Target: 8-oxo-dGTP diphosphatase from Dependentiae bacterium

Target sequence: MNTCTVIPYVLAYFTRVYENQEQVLLLYRSNTGFGNNQYGLPGGKINKNETPRQAVIREIKEELGIDVDEKNSILSTFLYFKGASRICMAFVFTITNWDGEPINIEASKHDHLAWYDSHNLPENILPRHALMIKQIQQGIVYAEEGFHSF

Starting minibinder: NKIDLDGILSALSEIMYMLQHGVKNEKQLNLTKENLISALKFYAGGTEEEAEKIRKMSKDELKAYVEKLIKKYMKIKNQ

Computed backbone of the complex, before any changes:
Amino acid sequence: MNTCTVIPYVLAYFTRVYENQEQVLLLYRSNTGFGNNQYGLPGGKINKNETPRQAVIREIKEELGIDVDEKNSILSTFLYFKGASRICMAFVFTITNWDGEPINIEASKHDHLAWYDSHNLPENILPRHALMIKQIQQGIVYAEEGFHSF
Amino acid sequence: NKIDLDGILSALSEIMYMLQHGVKNEKQLNLTKENLISALKFYAGGTEEEAEKIRKMSKDELKAYVEKLIKKYMKIKNQ
């Protein structure tokens, strides 16, 4: 019997309209094992004994220092993808309302945060995060990547 | 001293994805190289000698090298 190990993680898609521009909040990564000098969505791995929704709210507090009520988090898309040695599942939650102003709490891992035009993303964004933002914009609730047809 | 096999394999997978879908110019290629170098140092004891070799690679050479590394660390994991 061969059981698949699946690594679940969560991402937060903060969106707003500012000066007639739809924007997304991105973190600029630094001093990490992967993704340095690239933008990405806030988020992280899901801990034992928490739901994906609880995980995204925890990560938002840890990374951005803001509180989000669970009712203001909407699961917008999934990406199920095959990596080199394991399968990952990304849950992406759209955050529709929050208290306070996001600040860069984990300065040891992120150089800064910035709001970007959601339709003109930075060219150094993590490609899978750009893919998932596009999934949301296109209303794609679920996608698969990295699997081969037989 | 201990290699983080899950970490390096996860990073190599993302780097291969970048090479396949995200590298469209020299700036993006160099960013991908630096991410590979960082991952090797962080997870697997990578050296500056290896880093200098990586910096000189073409995109095709880099892709082949990452495939080789994935194979290497998968073999170690499966022992």

All structures and effects on binding described here were computed, not measured.

## Mutant 1: S13Y, I15Y

Taken together, S13Y and I15Y appeared to disfavor predicted binding. Both put large aromatic rings on the binder's first helix. Neither the starting design nor the mutant could be placed reliably on the target, so contacts could not explain the decline. The starting design remained the current lead.

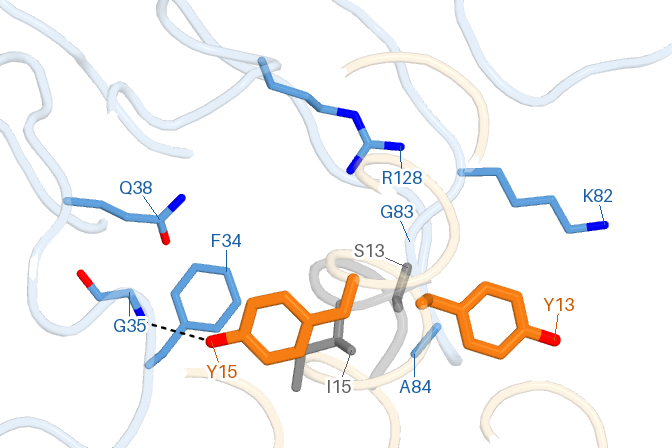
S13Y and I15Y, with old side chains in gray, new ones in orange, and target residues including F34, A84 and R128 in blue. Each close-up shows one of several predicted models, with close polar atoms joined by dashes; the description keeps to bonds found in a majority of the models.

## Mutant 2: S10N, E14W, M18V

Relative to the current lead, S10N, E14W and M18V were predicted to be detrimental to binding. Helix 1 gained an amide, traded an acid for a bulky indole and lost a flexible methionine to a short, branched valine. The binding mode stayed uncertain, and the mutations were dropped.

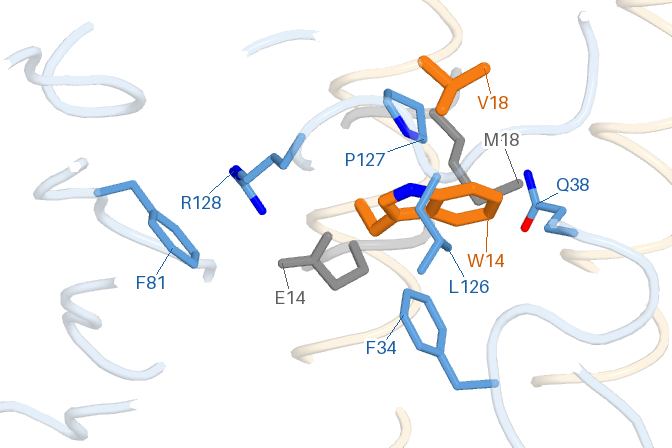
E14W and M18V near target F34, P127 and R128.

## Mutant 3: N35I, F42N

With N35I and F42N in place, the binder was modeled to bind more loosely. On helix 2, a polar position became hydrophobic and an aromatic one became polar. There was still no dependable complex to interpret, and neither mutation was kept.

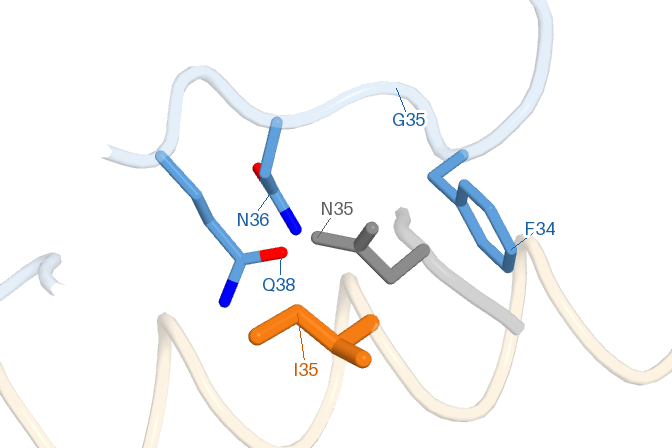
N35I beside target F34, G35, N36 and Q38.

## Mutant 4: K27R

The K27R mutant's predicted engagement with the target intensified. The lysine design had no settled placement, whereas the arginine on helix 2 formed a salt bridge with target E123. Both residues are positive, so arginine's longer reach and ability to pair with both oxygens of a carboxylate may have made the difference. This mutant became the current lead.

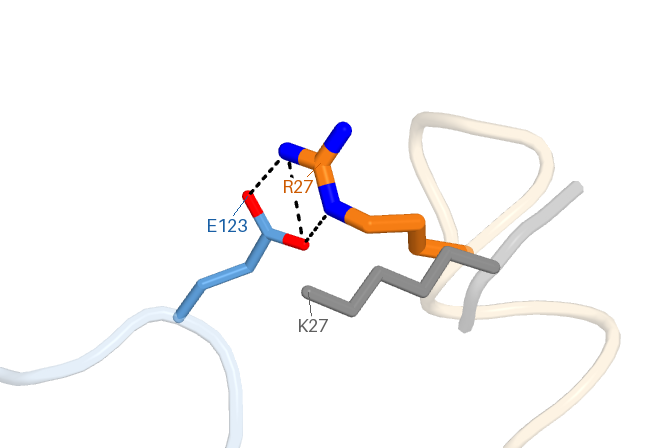
K27R with target E123.

## Mutant 5: N35E, F42W, Y43L

The computed outcome of N35E, F42W and Y43L was a large loss of binding. In the lead, binder N35 hydrogen-bonded to target Q38 and the backbone of G35 and N36. Binder F42 lay against target T32 and G33, and binder Y43 also met that glycine. The mutant had no reliable pose and was discarded. A new charge and two reshaped side chains may have fitted this target loop poorly, but their effects were not separated.

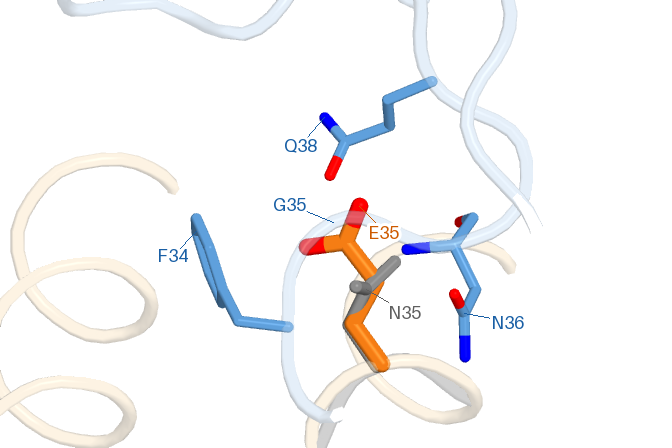
N35E, laid onto the earlier design's pose, with target G35, N36 and Q38.

## Mutant 6: E14A, M18R, Y43F

E14A, M18R and Y43F in the binder were expected to lower affinity sharply. Binder E14 had formed a salt bridge with target R128 and rested on F34, while binder M18 had touched target F34, Q38 and P127. The mutations removed that acid, put a charge in partly hydrophobic surroundings and took the hydroxyl from the ring beside target G33. Any of these could have contributed. The placement became uncertain, and the lead was retained.

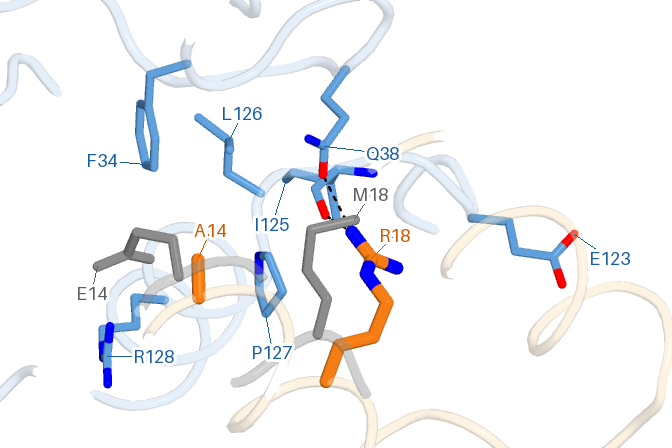
M18R and E14A with target F34, Q38, P127 and R128.

## Mutant 7: M18I

Taken on its own, M18I appeared to disfavor predicted binding. Methionine's contacts with target F34, Q38 and P127 gave way to an unresolved binding mode. Isoleucine is also hydrophobic, so shape was the likelier problem: its branch near the backbone may have crowded this part of the interface. It was not kept.

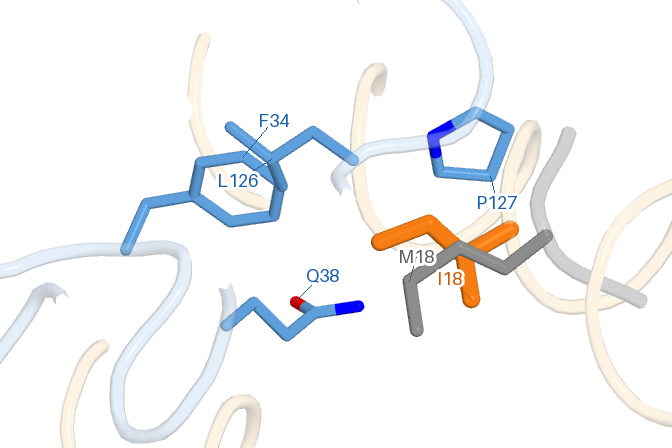
M18I among target F34, Q38, L126 and P127.

## Mutant 8: I15W, Y17N, N35Q

Compared with the current lead, I15W, Y17N and N35Q were predicted to be highly detrimental to binding. Binder I15 had leaned on target F34, and binder Y17 had covered target P127, R128 and E145. Extra bulk at the first site, loss of the ring at the second, or a longer amide upsetting the hydrogen bonds of binder N35 could each have hurt. No trustworthy pose emerged, and the set was dropped.

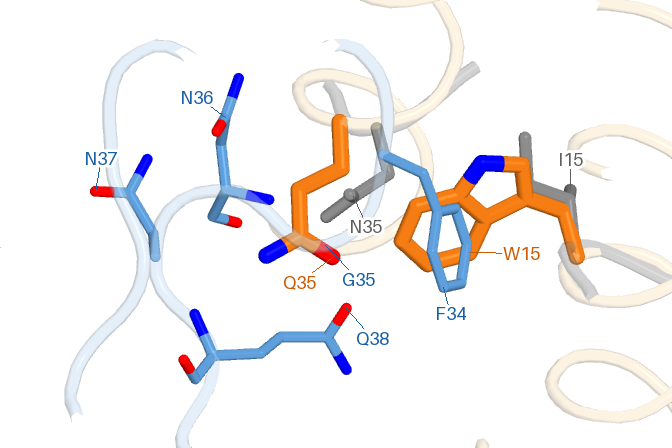
N35Q and I15W, superimposed on the earlier design's pose, with target F34, N36 and Q38.

## Mutant 9: Y17F, S38H

With Y17F and S38H in place, the binder was modeled to bind more tightly. Binder F17 kept tyrosine's contacts with target P127, R128 and E145, suggesting that the hydroxyl was dispensable. Binder H38 preserved serine's hydrogen bond to target N36, added one to the backbone of T32 and lay against G33. This broader hold on the loop plausibly helped, although S38H was not tested alone. Binder S13 lost its contact with target A84. Both mutations were carried forward.

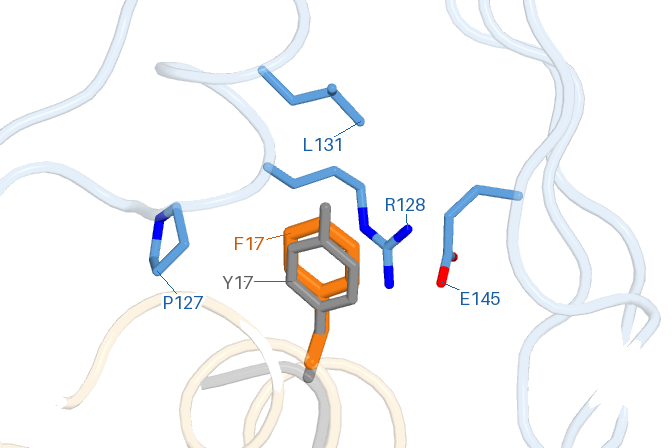
Y17F against target P127, R128, L131 and E145.

## Mutant 10: L31I

The L31I mutant's predicted engagement with the target faded. Leucine on helix 2 had reached target N37, Q38 and N124, but isoleucine met only Q38. Moving the branch toward the backbone probably left the side chain less able to span this patch. The lead kept its leucine.

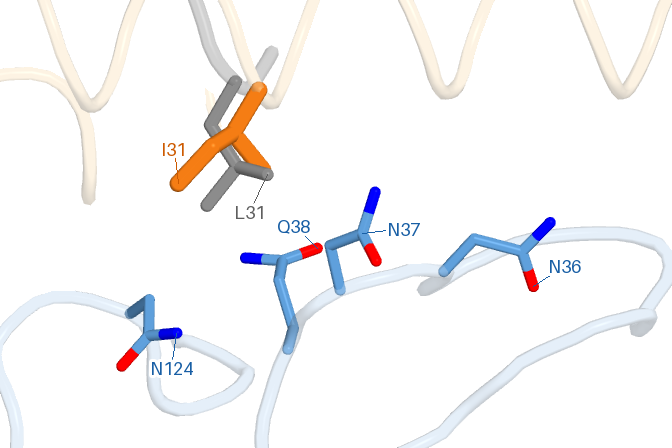
L31I near target N37, Q38 and N124.

## Mutant 11: L9F, F17E

The computed outcome of L9F and F17E was a large loss of binding. Binder L9 had sat against target A84 and S85, and binder F17 against target P127, R128 and E145. Glutamate removed the aromatic surface and may have been repelled by target E145, while the larger residue at binder position 9 may have crowded its site. The mutant could not be positioned with confidence and was discarded.

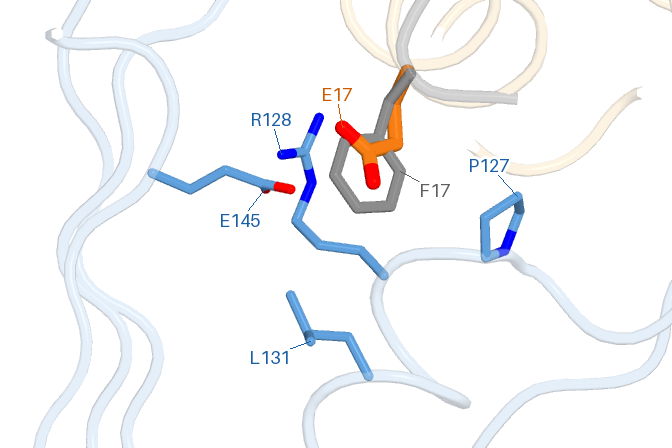
F17E with target P127, R128, L131 and E145.

## Mutant 12: A39S, F42Y

A39S and F42Y in the binder were expected to raise affinity. Binder A39 had only grazed target G33, whereas serine hydrogen-bonded to its backbone. Glycine leaves its backbone accessible, which suits a small polar partner. Binder Y42 kept phenylalanine's contacts with target T32 and G33. The new hydrogen bond was a possible explanation, but the mutations were only assessed together, and both joined the lead.

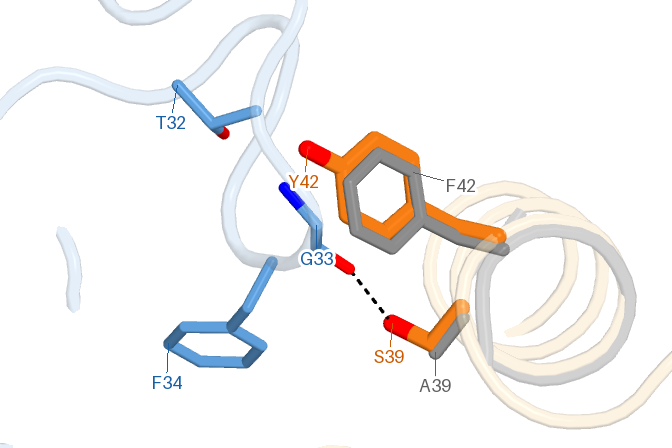
F42Y and A39S along target T32, G33 and F34.

## Mutant 13: Q20R

Taken on its own, Q20R appeared binding-neutral in the prediction. Neither side chain at this helix 1 position made lasting contact with the target, so the added charge presumably had no partner there. The lead was unchanged.

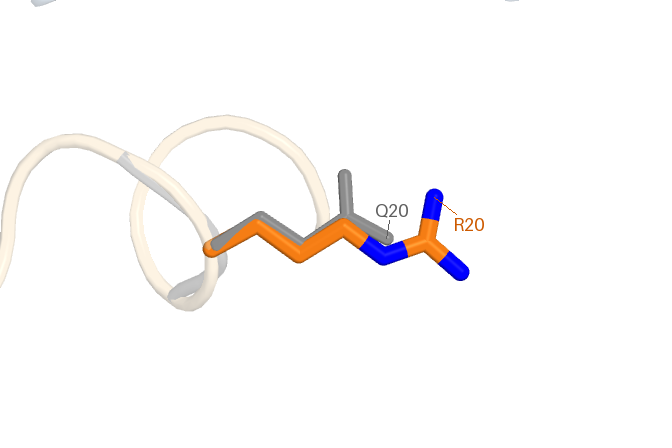
Q20R, with no target residue close enough to be drawn.

## Mutant 14: K2P, S13G, M18A

Relative to the current lead, K2P, S13G and M18A were predicted to be beneficial for binding. Binder position 2, in a loop, made no steady target contact either way. Binder S13 had by now been touching target G83 and hydrogen-bonding to the backbone of A84, while glycine merely brushed A84 and R128. Binder A18 retained target P127 but gave up F34 and Q38.

Elsewhere, binder L9, F17 and N35 gained packing against target A84, L131 and Q38, respectively. Binder Q28 lost target E123, and binder N35 lost target G35. Smaller side chains may have let helix 1 settle differently, though the contacts did not clearly explain the gain. All three mutations were kept.

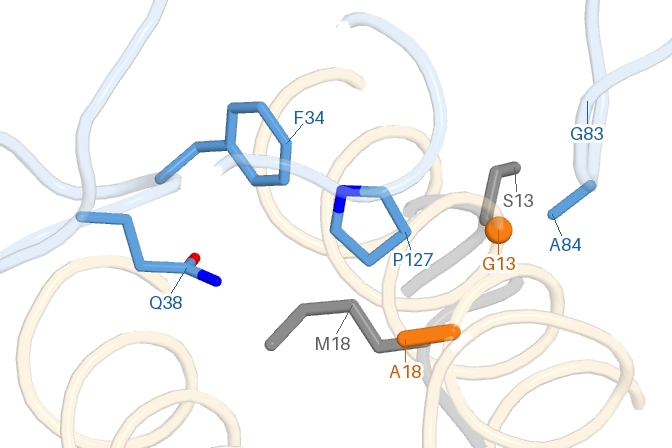
S13G and M18A with target F34, G83, A84 and P127.

## Mutant 15: Y43S

With Y43S in place, the binder was modeled to bind more loosely. Tyrosine had rested on target G33, which serine scarcely reached. Binder D6, L31 and H38 also lost packing against target R86, N124 and G33, respectively, so the ring may have helped to seat the whole binder. Tyrosine stayed in the lead.

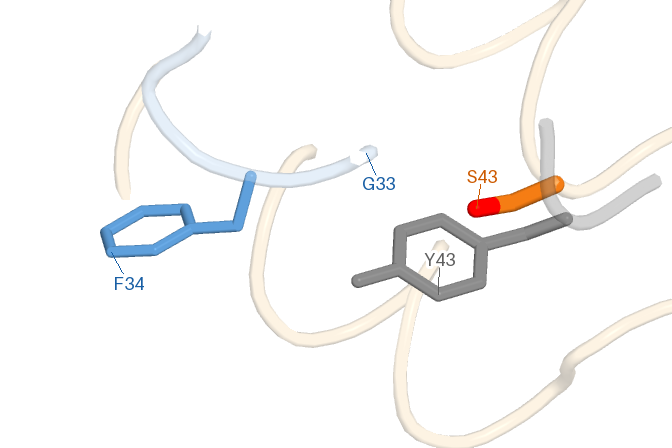
Y43S beside target G33 and F34.

## Mutant 16: S10D, L31I, N35S, S58T

With S10D, L31I, N35S and S58T, predicted engagement with the target intensified. Binder S10 had lacked a steady partner, whereas aspartate formed a salt bridge with target R86. Binder L31 by this point touched only target N124, and isoleucine added Q38. Binder S35 kept asparagine's hydrogen bond to target Q38 without its packing, and binder loop position 58 made no steady contact before or after.

L31I had been unfavorable alone in an earlier lead, so either its surroundings had changed enough to suit it or the other mutations outweighed it. The salt bridge was a plausible contributor but was not isolated. All four were carried forward.

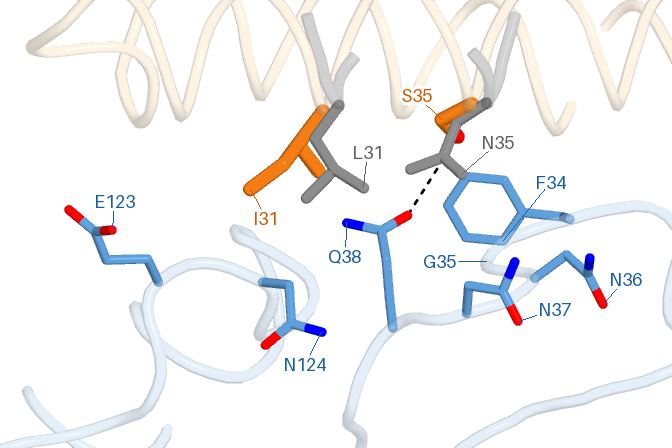
L31I and N35S near target N36, Q38 and N124.

## Mutant 17: D6S

The computed outcome of D6S was no real change in binding. Binder D6 had packed against target R86 and formed a salt bridge with it, while serine hardly reached it. Binder I31 gained a contact with target E123. Binder D10 may have been enough to satisfy the arginine's charge. The lead kept D6.

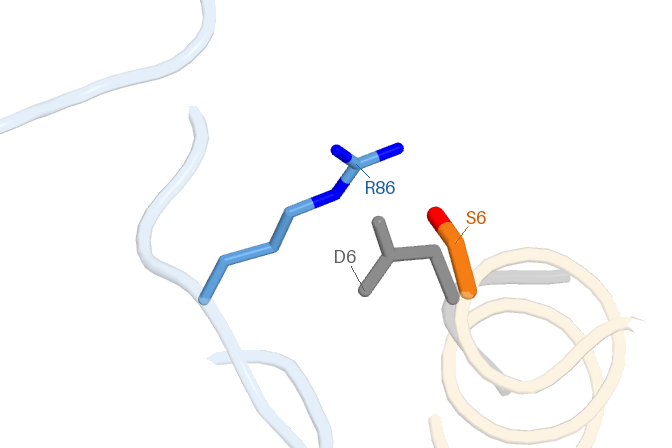
D6S with target R86.

## Mutant 18: L9Q, A18R, Y43F

L9Q, A18R and Y43F in the binder were expected to lower affinity greatly. Binder Q9 hydrogen-bonded to target S85 but lost leucine's contact with A84. Binder R18 still touched target P127 and added hydrogen bonds to Q38 and the backbone of I125, while binder F43 stayed on target G33.

Binder D10 gained a contact with target F34, but binder A11, N25 and I31 lost theirs with target F34, E123 and Q38, respectively. The new hydrogen bonds may not have repaid the cost of accommodating larger polar side chains, though no single mutation could be blamed. The set was rejected.

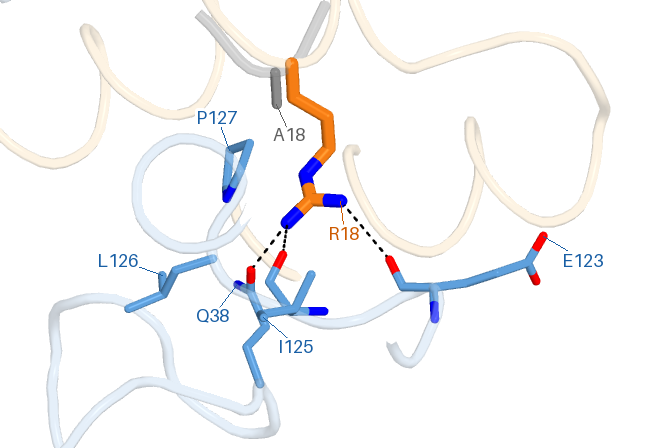
A18R among target Q38, I125 and P127.

## Final design

Mutant 16 was the best design overall, with a confidently modeled interface and far better predicted binding than the start. It carried K2P, S10D, S13G, Y17F, M18A, K27R, L31I, N35S, S38H, A39S, F42Y and S58T.

Final sequence: NPIDLDGILDALGEIMFALQHGVKNERQLNITKESLIHSLKYYAGGTEEEAEKIRKMTKDELKAYVEKLIKKYMKIKNQ

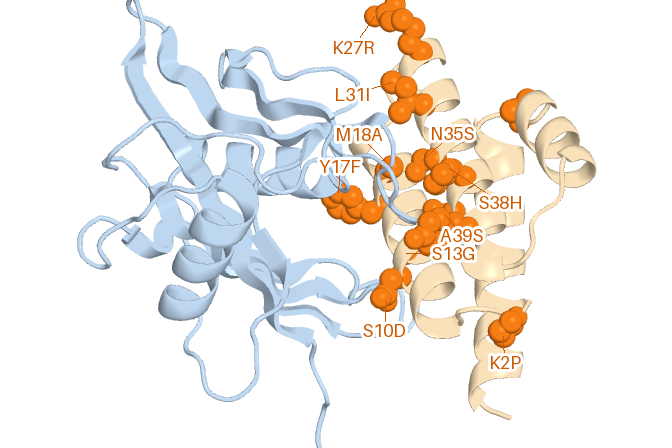
The final complex, with the target in pale blue, the binder in pale orange and side chains that differ from the start as orange spheres.

## What the predictions favored

The predictions favored complementary charges: binder R27 opposite target E123, and binder acids at positions 10 and 14 opposite target R86 and R128. Only K27R was isolated as a gain, and the acid at binder position 6 seemed dispensable with D10 present.

On binder helix 1, the favored designs had leucine at 9 against target A84 and S85, and an aromatic ring at 17 over target P127, R128 and L131, with small residues at binder positions 13 and 18. On helix 2, they had hydrogen-bonding side chains at 35, 38 and 39 and aromatic rings at 42 and 43, all facing the target stretch from T32 to Q38. Binder position 31 supplied an aliphatic contact whose preferred shape may have depended on context.

The clearest things to avoid in the binder were isoleucine at 18 and serine at 43, each of which lowered predicted binding alone. Arginine at 18 and a polar, nonaromatic residue at 17 each accompanied large predicted losses twice, though always alongside other mutations.